Side-chain replacements in a minibinder against a YjbQ family protein

The target was a YjbQ family protein from Euryarchaeota.

Target sequence: MEIFTVSTGRREAKDITPSIKEAVKKLAGGRSGVAFVFTFHTTTALVVNEAESGLMDDLIDAYFSIIPKLNYKHNRIDNNAEAHIMSSAVGNSVALPVEEGELKLGTWQSILLLEFDGPRTRKVGVKFIAE

Starting minibinder sequence: SSPEEREKKARAAVFLTPARRRTAAQIRDLKAAKASFTSGEDRRDVQMVIDGKKENYDVITDALPMQ

This is the structural model for those sequences.
């Protein structure tokens, strides 16, 4: 397993594709299989989408518009219940194909870390399982 | 609860219900894939991903309105 850190700002989407590609090359050793990418944090999520800066901002804004502000019980202590709910609803892991040591992505596909709280230093893990 | 709160919860449910269904489908698919792995370490690592998705399923459930 490879683990790396990402420095995030408040409510920010980050393109972490280069770090994932590097980890997959190390782990796969020319083999084919599946890469599992995951975050260790309950206020972040992972998506495969386009790494265009406007879209990355729009994704964050859209998620915060979907989950309503209510009197969440968790907000009695941390005021971030929405971030936890978004993290769970979007998901904190993705599985991606690896072919001959290379992460298989479509032309417009990037791996984005969505920070719903922050600023924080976040951990991302990559596990490769050979076919 | 007020009509406004019910409407907000219904709007959230439009997003959260399919997210929970997708999470359940991912759990089923990962369980099936795990059955084909021969390494004990690989099976344990996939189970960690499954357990995380089960937790997500429960968090979404708690955020949905009760029937």
């Amino acid at each position: 397993m490879e683990i790396f850190t990402v420095s995030t700002g408040r409510r920010e989407a980050k393109d972490i594709t280069p770090s994932i590609k590097e980890a997959v090359k190390k782990l796969a050793g020319g083999r084919s299989g599946v890469a599992f990418v995951f975050t260790f944090h309950t206020t972040t999520a992972l998506v495969v989408n386009e790494a265009e800066s406007g879209l990355m901002d729009d994704l964050i804004d859209a998620y915060f518009s979907i989950i309503p502000k209510l009197n969440y019980k968790h907000n009695r202590i941390d005021n971030n219940a929405e971030a936890h709910i978004m993290s769970s609803a979007v998901g904190n892991s993705v599985a991606l194909p690896v072919e001959e040591g290379e992460l298989k992505l479509g032309t417009w596909q990037s791996i984005l870390l969505l920070e719903f709280d922050g600023p924080r230093t976040r951990k991302v893990g990559v596990k490769f399982i050979a076919e | 609860s007020s009509p406004e709160e019910r409407e907000k919860k219904a709007r959230a449910a439009v997003f959260l219900t399919p997210a929970r269904r997708r999470t359940a489908a991912q759990i089923r698919d990962l369980k099936a894939a795990k059955a084909s792995f021969t390494s004990g370490e690989d099976r344990r690592d996939v189970q960690m991903v499954i357990d995380g998705k089960k937790e997500n399923y429960d968090v979404i459930t708690d955020a949905l309105p009760m029937q």

All structures and binding changes described here were predicted by computer, with nothing measured in the lab.

Predicted engagement of the target by the D42W+N56T variant fell far below that of the starting design. In the binder's second helix, D42 had formed a salt bridge with target K127 and rested against I129, while N56 had hydrogen-bonded to target S88 and N92. Tryptophan removed the charge and threonine shortened the polar side chain. Either could have hurt, but the variant could not be placed reliably on the target. The starting design remained the current lead.

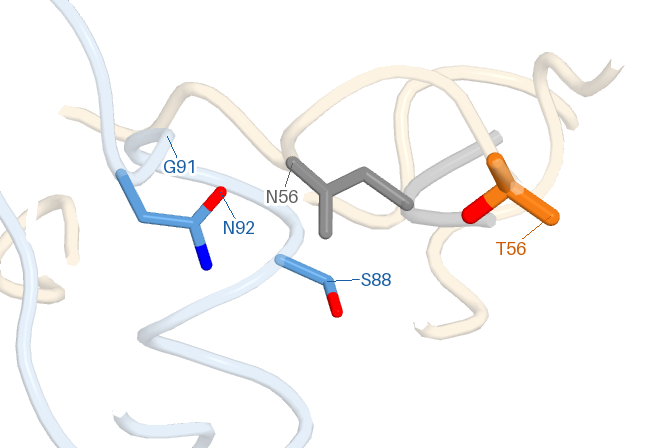
N56T overlaid on the earlier design's pose, with the old side chain gray, the new one orange, and target S88, G91 and N92 blue. Throughout, dashed lines are the polar contacts of just the one model drawn; the discussion ignores those that don't recur across predictions.

Grafting V49L onto the current lead greatly improved its predicted grip. Valine, in the second helix, had only grazed target F36 and S93, whereas leucine settled against the strand residues F36 and F38. Its extra carbon probably gave it the reach to cover those greasy rings. Although binder E41 lost its salt bridge to target K127 and binder V46 left target F36, this variant became the current lead.

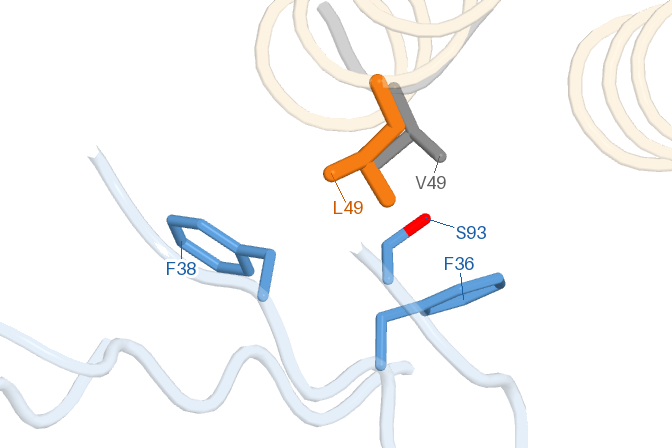
V49L beside target F36, F38 and S93.

The A33L+Q67L variant, built from that lead, was predicted to be the stronger binder. Neither original residue had touched the target consistently. Now L33, in the first helix, met target F36, and L67, at the binder's tail, lay against target P68. Both plausibly buried more nonpolar surface, though their shares of the gain could not be separated. Both were carried forward.

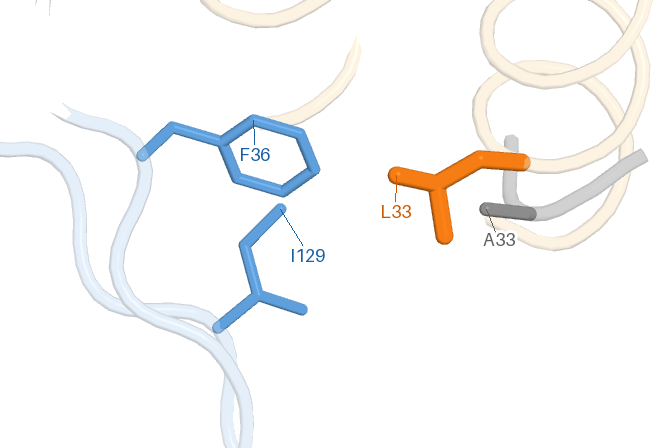
A33L with target F36 and I129.

Modelled engagement by the V46I variant persisted essentially unchanged. Isoleucine turned a glancing touch between the second helix and target I129 into proper packing, but the closer fit brought no evident benefit, and the lead kept valine.

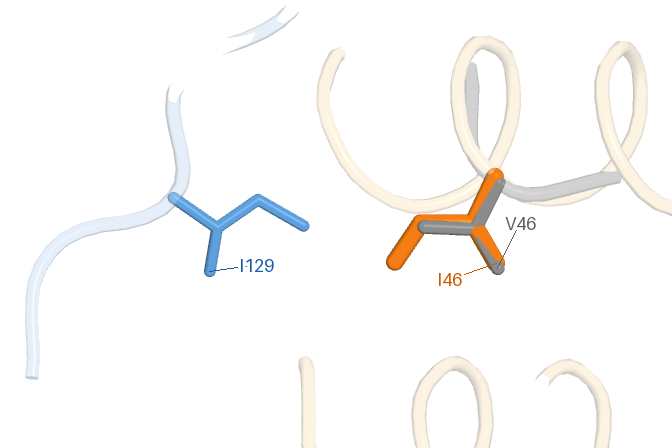
V46I next to target I129.

Putting L67E into the current lead loosened its predicted grip severely. The terminal leucine had covered target P68, while glutamate found no lasting partner, probably because a carboxylate is poorly suited to proline's nonpolar ring. Among other shifts, neighboring binder M66 lost contact with target Y72. Leucine stayed.

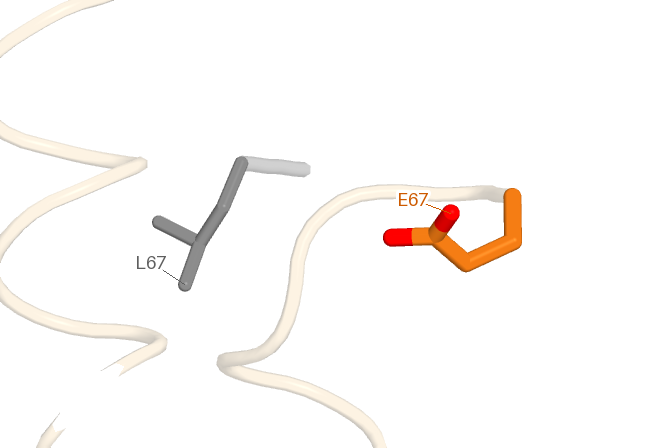
L67E, with the old binder overlaid on the new pose and no target residue near enough to draw.

The K8Q variant was computed to bind about as well as the current lead. At this first-helix position, glutamine leaned on target P68 as lysine had, suggesting that the contact did not need a positive charge. The replacement was not kept.

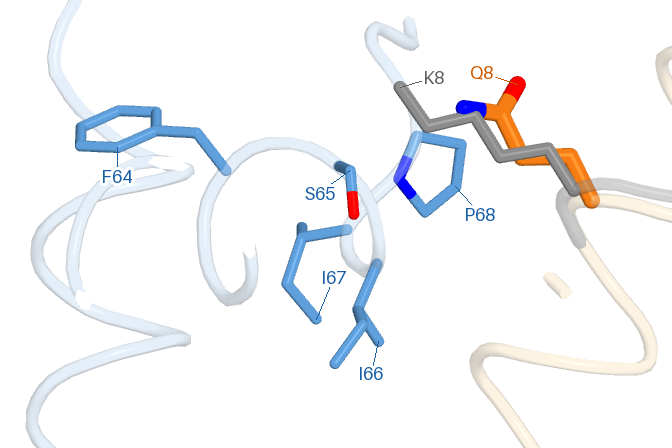
K8Q alongside the target stretch from F64 to P68.

With F37L, predicted engagement intensified. This residue sat in the loop between the binder's helices, and both phenylalanine and leucine rested on target I129. Binder D42 also regained a contact with I129, so the smaller, more flexible side chain may have let its surroundings fit better. This variant became the current lead.

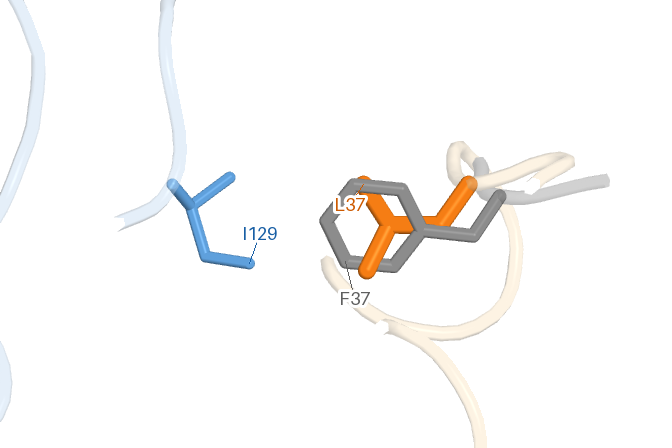
F37L beside target I129.

Adding D42Q+G52K to the new lead greatly weakened its modelled hold. Glutamine gave up the salt bridge to target K127. Farther along the second helix, the backbone of G52 had hydrogen-bonded to target N92, whereas lysine reached target F38 and the backbone of T39. Those new contacts apparently could not offset the losses, and the pair was dropped.

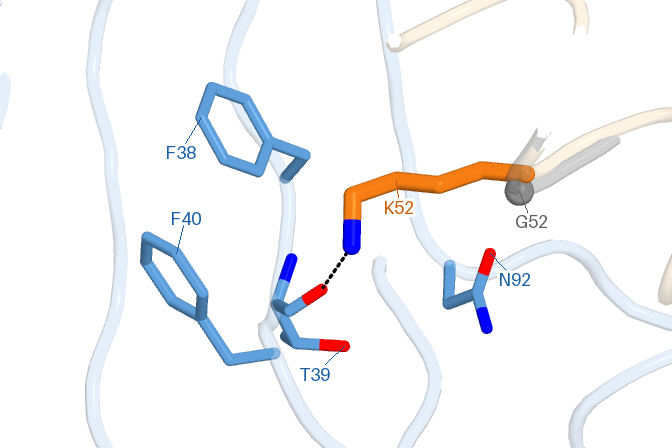
G52K among target F38, T39, F40 and N92.

The L37Y+L49Y variant was predicted to be a far weaker binder than the current lead. Binder L37 had covered target I129, and binder L49 target F36 and F38. Tyrosine's bulk and hydroxyl may have fitted poorly at either site, but no dependable arrangement of the complex emerged to show which. Both leucines stayed.

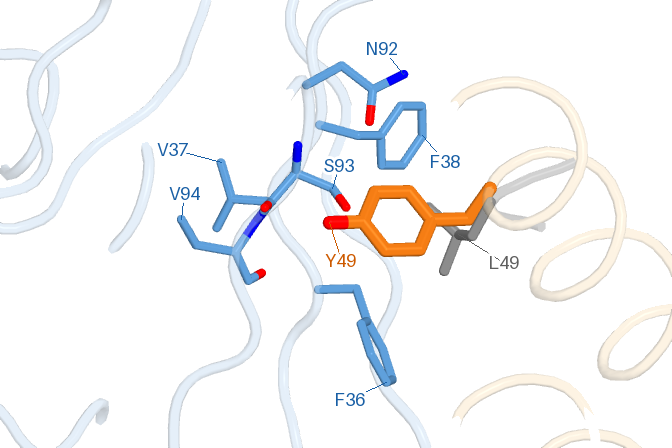
L49Y overlaid on the earlier design's pose, near target F36, F38, N92 and S93.

Computed engagement by the R22V+V46A variant waned. From the first helix, R22 had hydrogen-bonded to the backbone of target A89, which valine's side chain could not do. Alanine at binder position 46 lost the light touch on target I129, and binder D42 slipped off that residue too. The missing hydrogen bond was a plausible cause, though neither replacement was tested alone. Neither was kept.

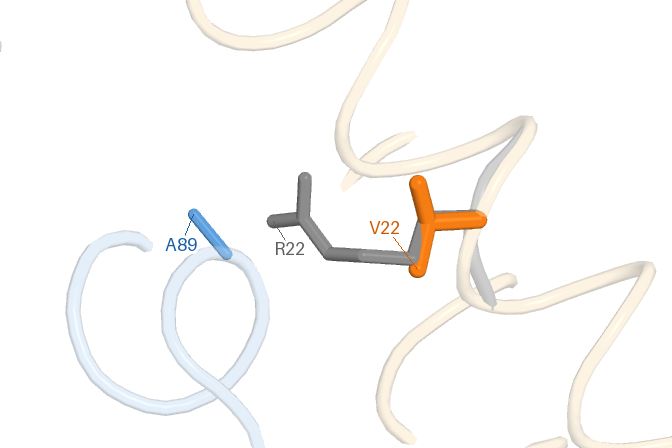
R22V with target A89.

Reversing an earlier replacement with L49V loosened the current lead's predicted grip. Where leucine had pressed against target F36 and F38, valine merely brushed F38 and S93. This again suggested that the aromatic patch called for the longer side chain, and L49 was retained.

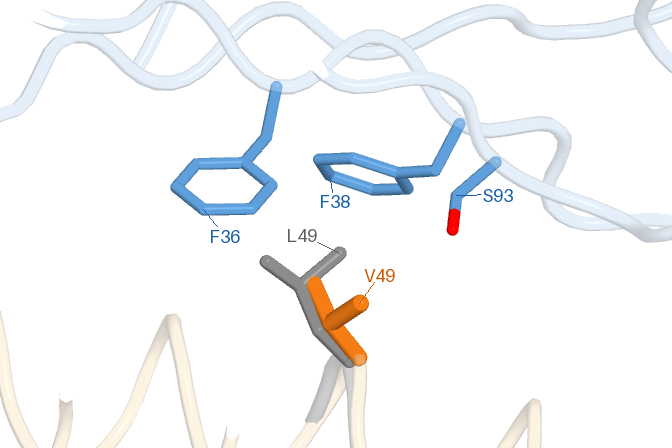
L49V beside target F36, F38 and S93.

The E4R variant came out neither stronger nor weaker in the predictions. It reversed a charge early in the first helix, where neither side chain made lasting contact with the target. The current lead was unchanged.

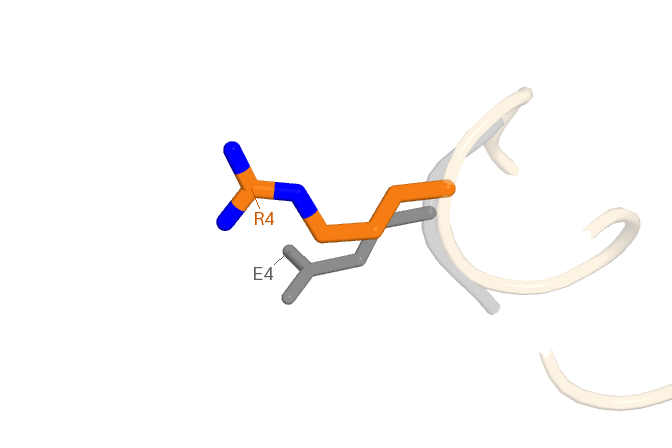
E4R, with no target residue close enough to show.

Predicted engagement by the K53Y variant declined. Tyrosine kept lysine's hydrogen bond from the second helix to the backbone of target S93, and added packing and a side-chain bond there. However, binder G52 and N56 lost their backbone-mediated bonds with target N92, and binder D42 left target I129. The ring may have gained its contacts at the expense of other residues, and the lead kept lysine.

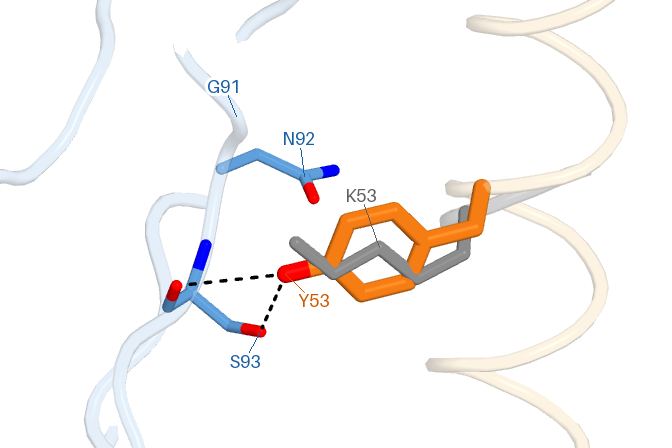
K53Y near target G91, N92 and S93.

Grafting D42Q alone onto the current lead sharply loosened its modelled grip. Neutral glutamine lost the salt bridge to target K127 and only skimmed I129, while binder D45 parted from target M1. This replacement was therefore enough for a large drop without G52K, and every variant that removed D42 fared badly, pointing to a need for its negative charge. Aspartate stayed.

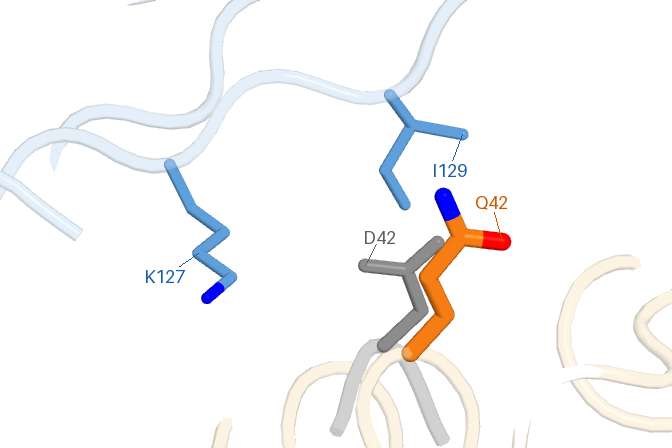
D42Q with target K127 and I129.

The D45I+I60S variant was expected to bind far more weakly than the current lead. In the second helix, D45 had touched target M1 and formed a salt bridge with K127, while I60 had lain against target S88 and A89. The pair removed a charge at one site and nonpolar bulk at the other. With no trustworthy pose or matching single replacements, the blame could not be divided, and both were discarded.

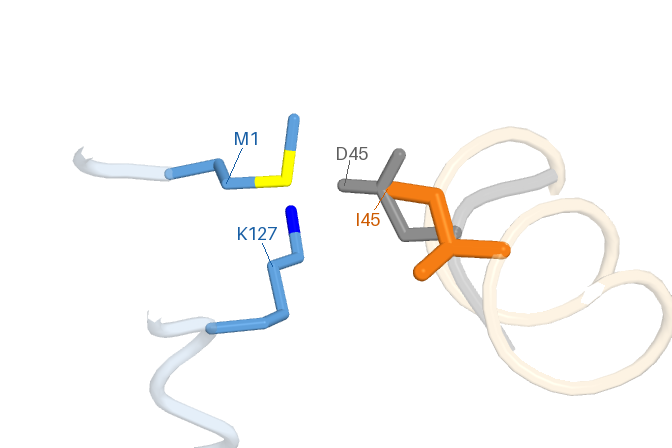
D45I overlaid on the earlier design's pose, beside target M1 and K127.

With F15I+G52S, computed engagement weakened. In the first helix, F15 had nestled among target Y63, I66, I67 and A89, but isoleucine reached only I66. Serine at binder position 52 still hydrogen-bonded to target N92, although nearby bonds rearranged. An underfilled hydrophobic pocket was a reasonable explanation, but crowding where glycine had been could also have contributed. The lead stood.

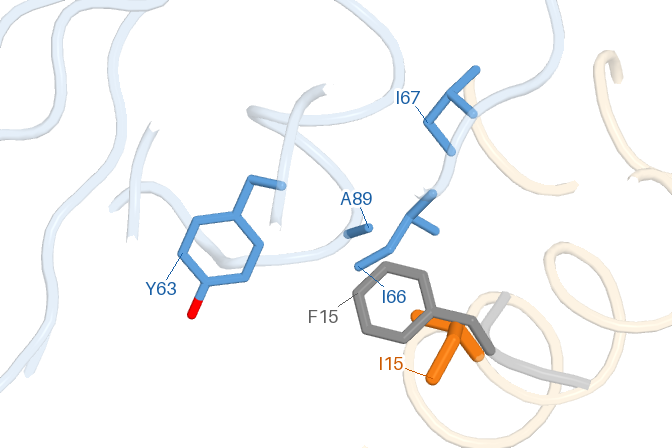
F15I among target Y63, I66, I67 and A89.

Introducing V59T left the current lead's predicted grip about the same. Threonine, similar to valine in shape, preserved the second helix's contacts with target I85 and S88 and also touched H84. The site seemed to tolerate a hydroxyl without rewarding it, so valine stayed.

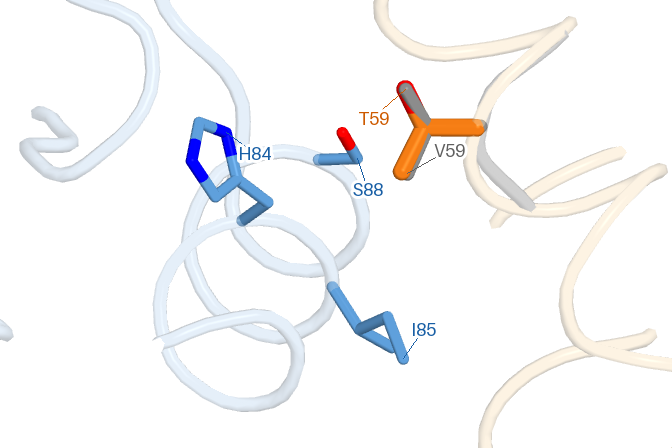
V59T near target H84, I85 and S88.

The I60L variant was modelled as roughly equal to the current lead in binding strength. Leucine lay against target S88 and A89 as isoleucine had, suggesting that the branching of this nonpolar side chain mattered little. It was not carried forward.

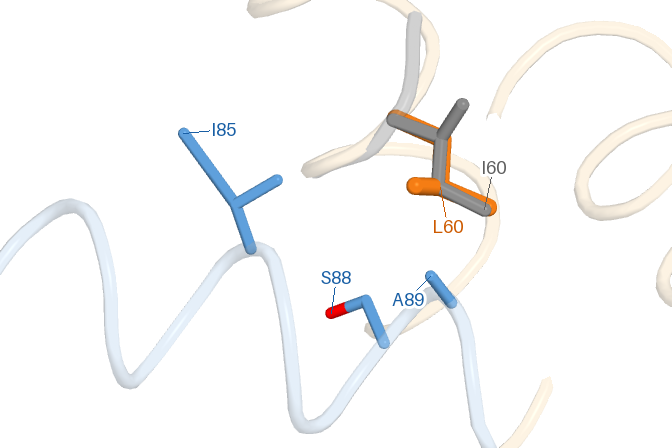
I60L beside target I85, S88 and A89.

Predicted engagement by the N56P variant dropped steeply. Asparagine had rested on target S88 and hydrogen-bonded to the backbone of N92. Proline lacks that polar side chain and tends to disrupt a helix from within. Either effect could explain the result, though no reliable bound structure was obtained. The lead kept N56.

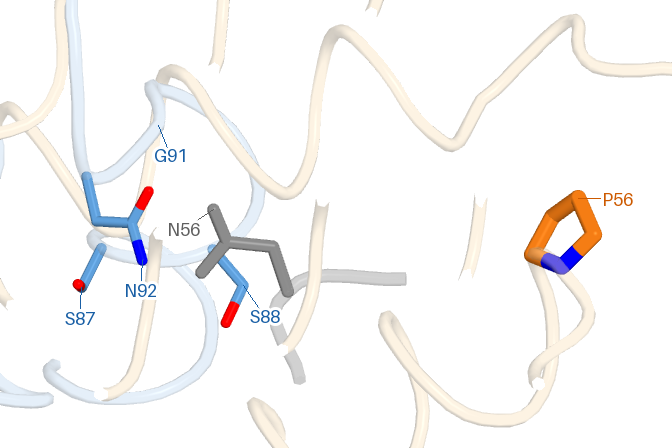
N56P overlaid on the earlier design's pose, with target S87, S88, G91 and N92.

The best design overall carried A33L+F37L+V49L+Q67L. Its interface was modelled with confidence, and it was predicted to bind far better than the starting design.

Final sequence: SSPEEREKKARAAVFLTPARRRTAAQIRDLKALKASLTSGEDRRDVQMLIDGKKENYDVITDALPML

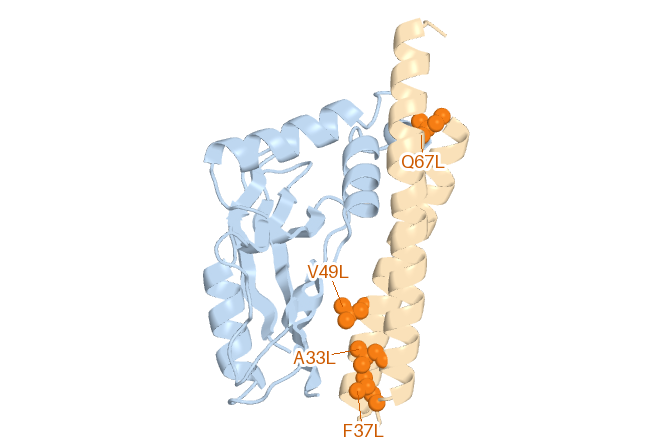
The whole final complex, with the target pale blue, the binder pale orange, and side chains that differ from the start as orange spheres.

Against this target, the predictions favored nonpolar side chains of the right size on its exposed hydrophobic patches. The clearest cases were binder L49 on target F36 and F38, binder L67 on target P68, and leucine over phenylalanine at binder position 37, against target I129. Binder L33 on target F36 and binder F15 in the pocket around target Y63 fitted the same pattern, though they were changed only in pairs.

Among polar contacts, the predictions most clearly favored aspartate at binder position 42, facing target K127. They also favored leaving binder G52, K53 and N56 in place along target N92 and S93, with support for G52 coming only from paired replacements. The same caution applied to binder D45 near target K127 and binder R22 at the backbone of target A89.

Binder positions 4, 8, 46, 59 and 60 tolerated the single replacements tried without gaining from them. The things to avoid in the binder were neutralizing D42, shortening L49, putting an acid at 67, proline at 56, and tyrosine at 53 or at 37 and 49 together. Extra contacts did not guarantee stronger predicted binding, especially when existing ones were lost along the way.